Biochemist: This site on a LysR family transcriptional regulator from Lactobacillaceae mixes exposed hydrophobic side chains with polar and charged ones. How does a nanobody cover the former without stranding the latter?

The target sequence: MNLRHLVFFKELARTQHMSQAAENLGISQPSLSYAIKKLEEELHVPLFEPDGRNIRLTNLGETYLKYVTVALNNLDAGDELLSQLVNPNTGHINLGERKISCVNA

The starting nanobody: QVQLVESGGGLVQAGGSLRLSCTASGRTISDFLMAWFRQAPGKEREFLATVDGDDGSTYYMDSVKGRFTISRDKGKNTVYLQMDSLKPEDTAVYYCTADDLDAPMTMYWGQGTQVTVSS

Structural biologist: It sets its CDRs and part of its framework against a helix running through target Q29, P30, S33 and Y34, while CDR3 reaches on toward target R53. Numbering is sequential along each chain, with no antibody scheme. Every structure and outcome here is computed, and none is measured.

Biochemist: The first step is L33->V + P104->G. Binder L33, in CDR1, rests on target Q29 and P30, and P104, in CDR3, on target R53 and I55.

Structural biologist: Predicted binding is greatly reduced, and the nanobody finds no reliable placement. A shorter side chain and a looser loop could each contribute.

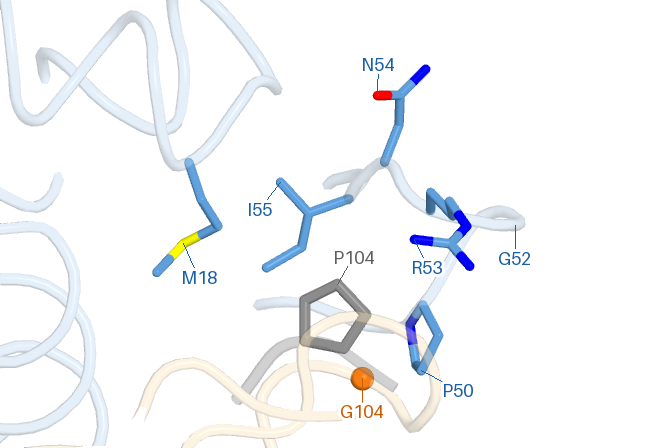
P104->G on the earlier design's pose, near target R53 and I55, with the old side chain gray, the new one orange and target residues blue. These views use one predicted model apiece and draw its polar contacts as dashes; the text follows the consensus of the predictions, so the two can differ.

Biochemist: What about L33->S + D102->S? In CDR3, D102 forms a salt bridge with target R53.

Structural biologist: The predicted effect is strongly negative, again without a trustworthy pose. A hydrophobic contact and a charge go together, so neither can be singled out.

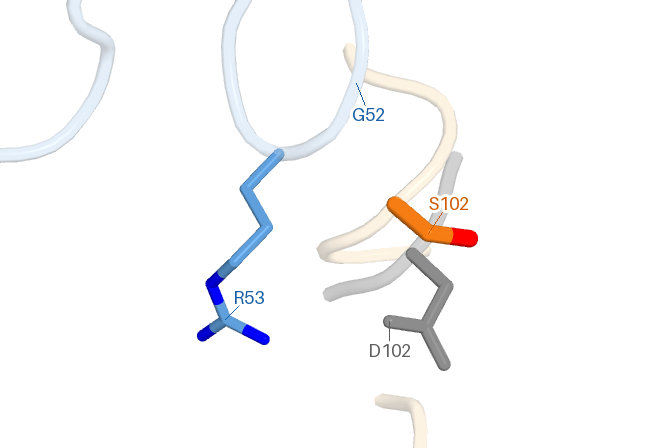
D102->S beside target G52 and R53.

Biochemist: And L33->G + P104->R, at the two positions from the first step?

Structural biologist: Predicted binding is sharply reduced, with no settled docking. Arginine might repel target R53. All these variants also shrink L33, which suggests that its bulk matters but does not prove it.

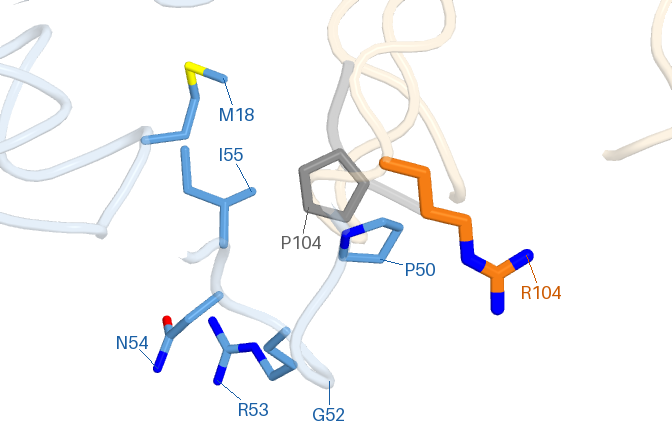
P104->R near target M18, R53 and I55.

Biochemist: Next is D99->E. This CDR3 aspartate hydrogen-bonds to target S33.

Structural biologist: Predicted binding is greatly improved, and this becomes the running best. Glutamate keeps that bond, adds one to target Q29 and lies against it, while binder P104 gains contact with target M18. The extra methylene probably lets the carboxylate reach both polar partners.

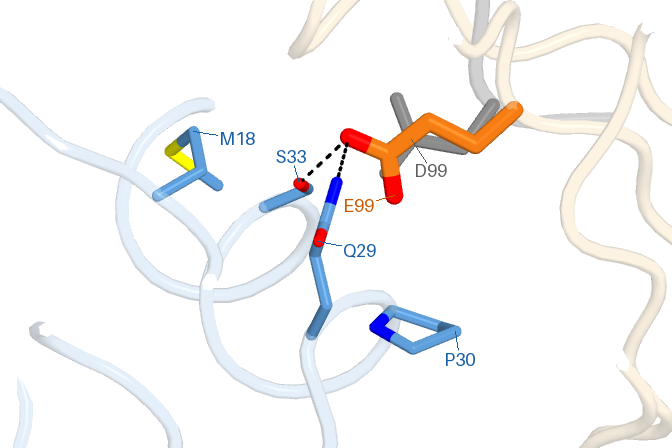
D99->E among target Q29, P30 and S33.

Biochemist: From there, E99->Y + D102->G changes the residues bonded to target Q29, S33 and R53.

Structural biologist: The predicted effect is negative. Tyrosine touches target M18, Q29, P30 and S33 without the hydrogen bonds, and glycine holds no lasting contact. Binder F47 also loses target P30, and P104 loses target M18. Added surface apparently fails to compensate, though either edit could be responsible.

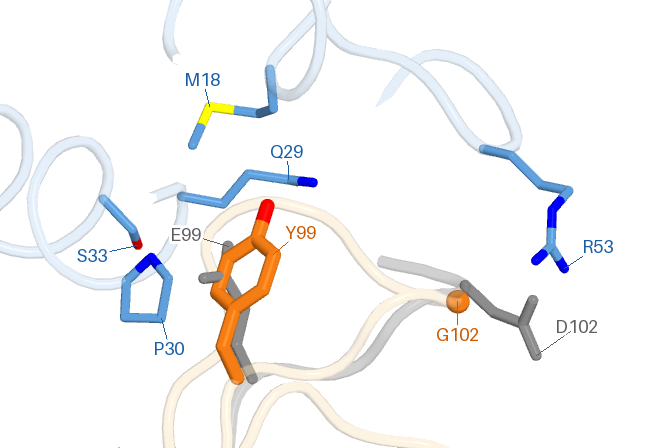
E99->Y + D102->G with target M18, Q29, P30, S33 and R53.

Biochemist: What does M105->D do? This CDR3 methionine nestles among target M18, S33, I36, K37 and F48.

Structural biologist: It brings a large reduction in predicted binding. The nanobody docks differently, with the aspartate just grazing target G26. Burying a charge in that mostly hydrophobic pocket is probably too costly.

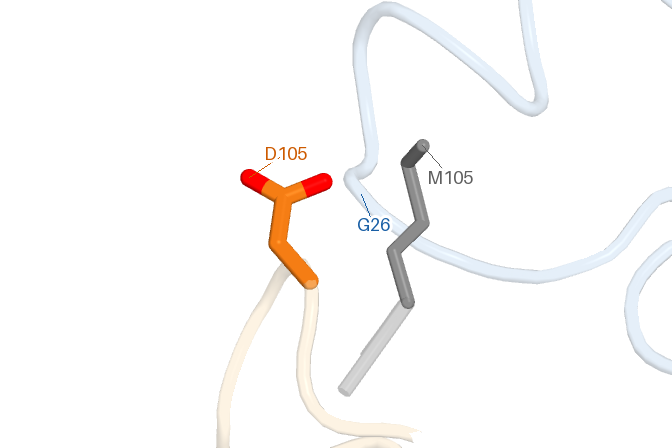
M105->D near target G26, with the old binder laid onto the new pose.

Biochemist: Now L33->Y + E99->Q. Both original residues meet target Q29, with L33 also on P30 and E99 bonded to S33.

Structural biologist: Predicted binding is heavily reduced. Yet tyrosine hydrogen-bonds to target Q29, glutamine bonds to its backbone, and binder P104 gains a backbone bond to target S33. Position 99 does lose its own bond to that serine, but the contacts don't readily explain so large a drop.

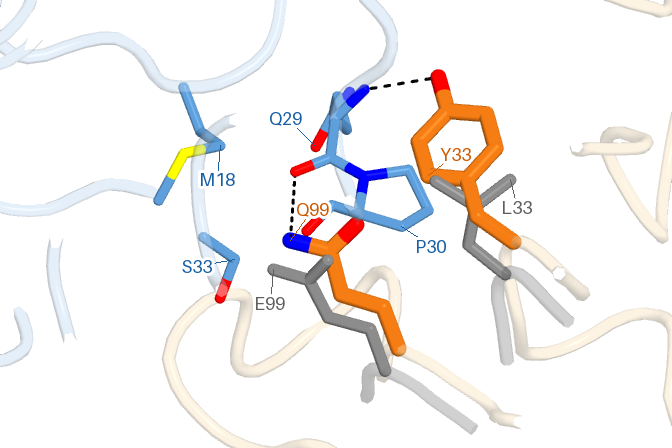
L33->Y + E99->Q around target Q29, P30 and S33.

Biochemist: And D102->P alone, replacing the salt-bridge partner of target R53?

Structural biologist: Predicted binding is reduced. Proline only brushes target G52 and R53. The cost could come from the missing charge or from proline constraining the loop, and this step cannot separate them.

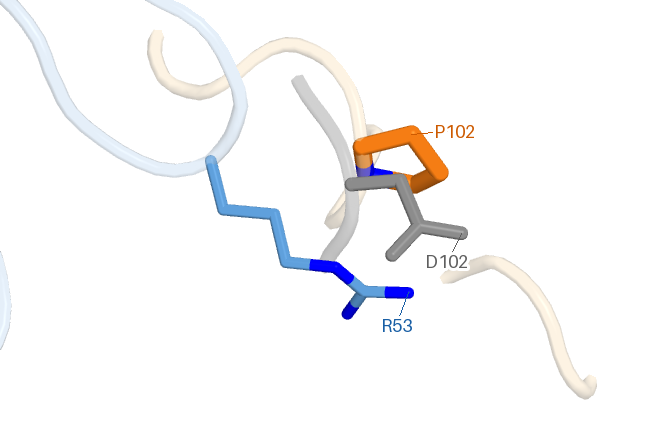
D102->P beside target R53.

Biochemist: How about A35->P? That CDR1 alanine sits against target P30.

Structural biologist: The predicted effect is strongly negative. Proline makes only a glancing contact with target S31, binder E99 loses its bond to target Q29, and binder M107 leaves target S33. Proline lacks a backbone NH and may distort the strand supporting this face.

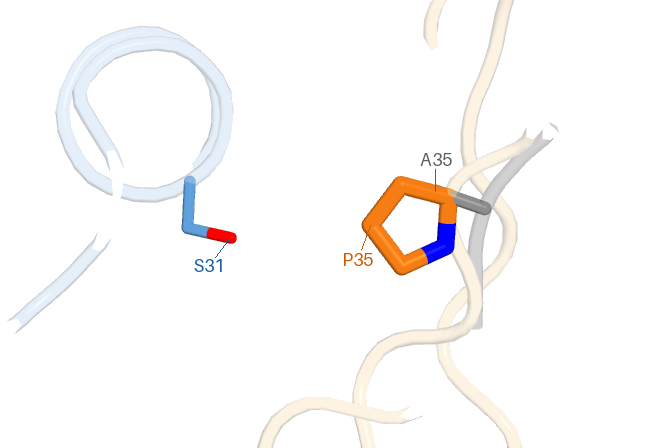
A35->P near target S31, with the old binder laid onto the new pose.

Biochemist: Then G53->S + P104->F. Binder G53, in CDR2, has no stable contact, while P104 touches target M18, R53 and I55.

Structural biologist: Predicted binding is much reduced. The serine stays unengaged, phenylalanine keeps target M18 and I55 but loses R53, and E99 loses its bond to target Q29. Proline may be shaping CDR3, although replacing glycine could also strain CDR2.

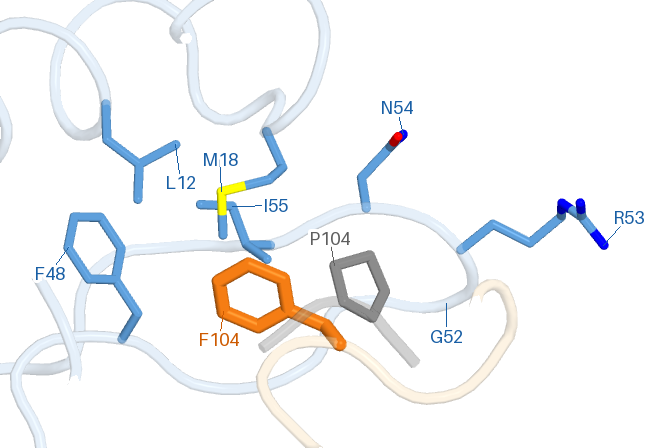
P104->F near target M18, R53 and I55.

Biochemist: What of Y59->F, where the CDR2 tyrosine leans on target S28?

Structural biologist: Predicted binding is essentially unchanged, so the running best stays. Phenylalanine makes the same contact, suggesting the hydroxyl adds little.

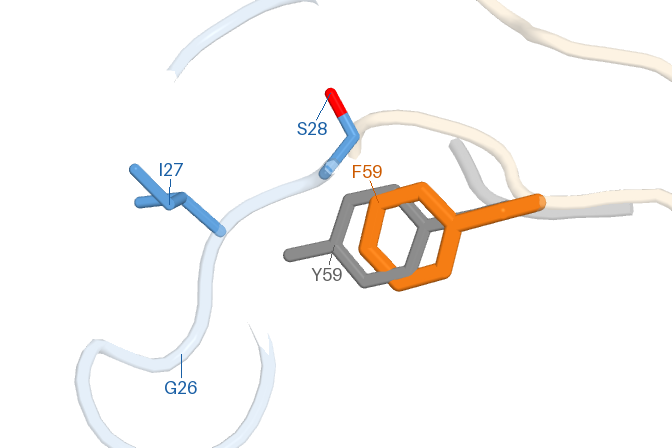
Y59->F beside target G26, I27 and S28.

Biochemist: Consider E99->D + M105->L, altering the partner of target Q29 and S33 and the pocket residue by target M18 and I36.

Structural biologist: The predicted effect is large and negative. Aspartate bonds only to target S33, leucine stays in the pocket but trades target K37 for I55, and binder L33 loses target P30. Reversing the earlier gain at 99 is the likely cost, though leucine isn't tested separately here.

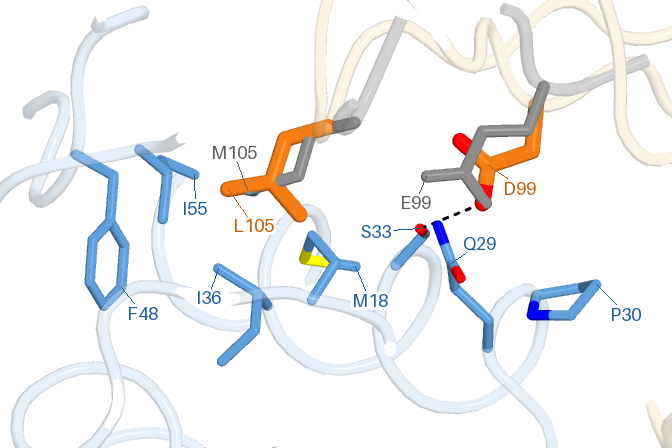
E99->D + M105->L with target M18, Q29, S33, I36 and F48.

Biochemist: Next, Y59->D + D102->S replaces the residues touching target S28 and R53.

Structural biologist: Predicted binding is improved, making this the running best. Aspartate has no persistent contact and serine merely skims target G52 and R53, so the contacts don't explain the gain, and neither edit can claim it alone. The salt bridge is dispensable here, which points toward backbone constraint as proline's problem at 102.

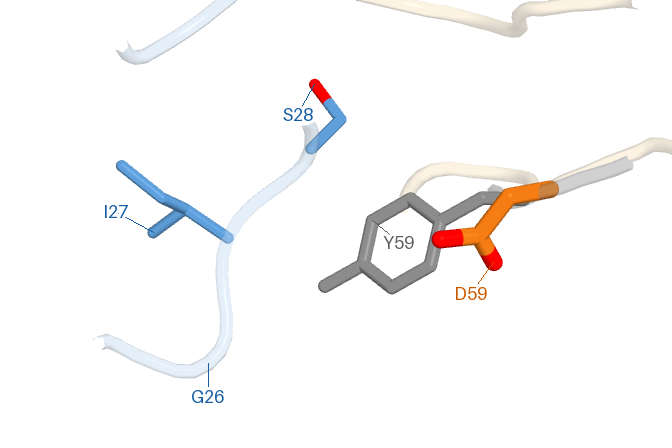
Y59->D near target G26, I27 and S28.

Biochemist: On that background, what does M105->L do alone? Methionine still contacts target M18, S33, I36, K37 and F48.

Structural biologist: Predicted binding is about the same, and methionine is retained. Leucine keeps all those partners but K37, so it seems an adequate fit, which further implicates E99->D in the earlier pair. Binder E99 also lets go of target Q29, so that contact alone cannot account for glutamate's advantage.

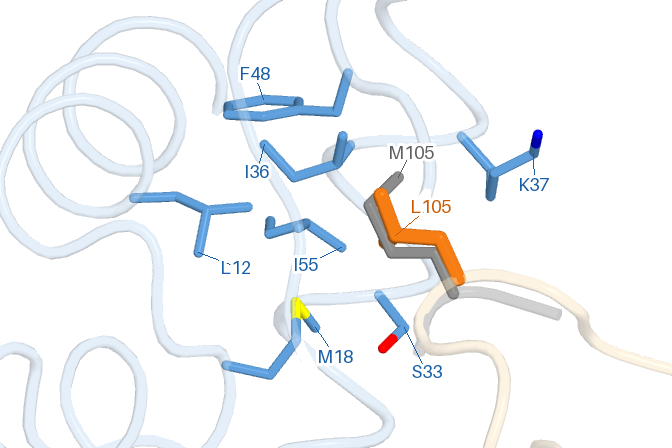
M105->L among target M18, S33, I36, K37 and F48.

Biochemist: And T50->N + E99->L? Binder T50, in CDR2, touches target P30, and E99 bonds to target Q29 and S33.

Structural biologist: Predicted binding is greatly reduced. Asparagine hardly reaches target S28 and P30, and leucine meets Q29 and P30 but cannot replace the hydrogen bonds. Binder M107 shifts from target S33 to P30, and M105 loses target F48. Either edit could be unsettling the fit.

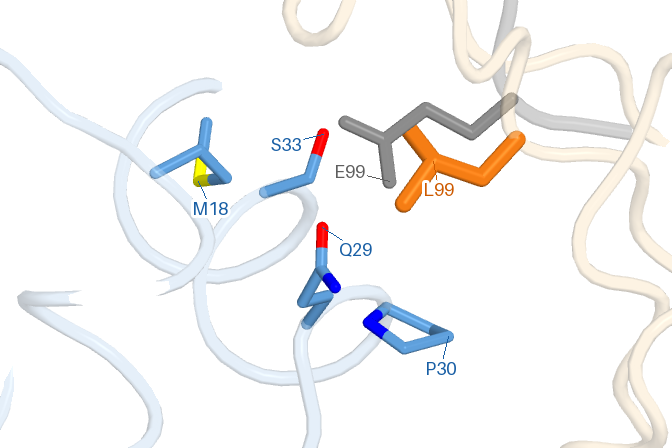
E99->L with target Q29, P30 and S33.

Biochemist: What about M105->F, in the pocket formed by target M18, S33, I36, K37 and F48?

Structural biologist: The predicted effect is strongly negative. The ring adds target L12 and I55 but loses K37, and E99 comes away from target Q29. Leucine lost those same contacts harmlessly, so the ring's bulk and rigidity are the likelier cause.

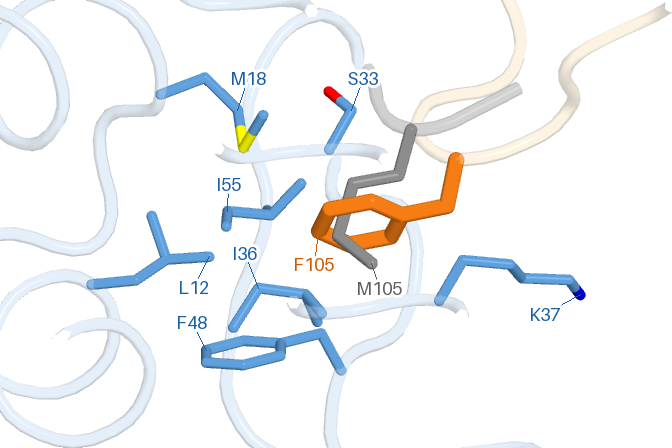
M105->F among target L12, M18, I36, F48 and I55.

Biochemist: Which design is best overall?

Structural biologist: The one carrying Y59->D + D99->E + D102->S. Its predicted binding is greatly improved over the start, with moderate confidence in the modelled interface.

Its sequence: QVQLVESGGGLVQAGGSLRLSCTASGRTISDFLMAWFRQAPGKEREFLATVDGDDGSTDYMDSVKGRFTISRDKGKNTVYLQMDSLKPEDTAVYYCTAEDLSAPMTMYWGQGTQVTVSS

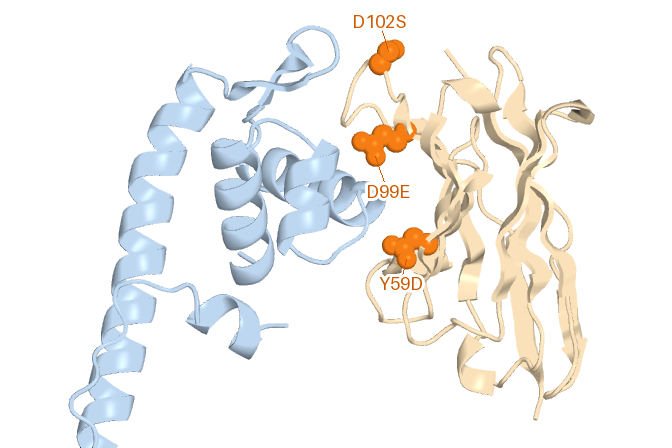
The whole final complex, with the target pale blue, the binder pale orange and side chains that differ from the start as orange spheres.

Biochemist: So what does this target want from a binder?

Structural biologist: The predictions favor glutamate at binder 99, facing target Q29 and S33, and a flexible aliphatic residue, methionine or leucine, at 105 in the pocket by target M18, I36 and F48. They favor keeping alanine at 35 against target P30. Binder L33, T50 and P104 also seem worth keeping, though they change only in paired edits. Framework F37, R45, F47 and W109 cover target P30 and Y34 between them, but are untested.

The predictions allow aspartate at 59 together with serine at 102, needing neither the ring nor the salt bridge. They disfavor aspartate or phenylalanine at 105, proline at 35 or 102, and shortening 99 to aspartate. Here a well-fitting side chain appears to count for more than extra contacts.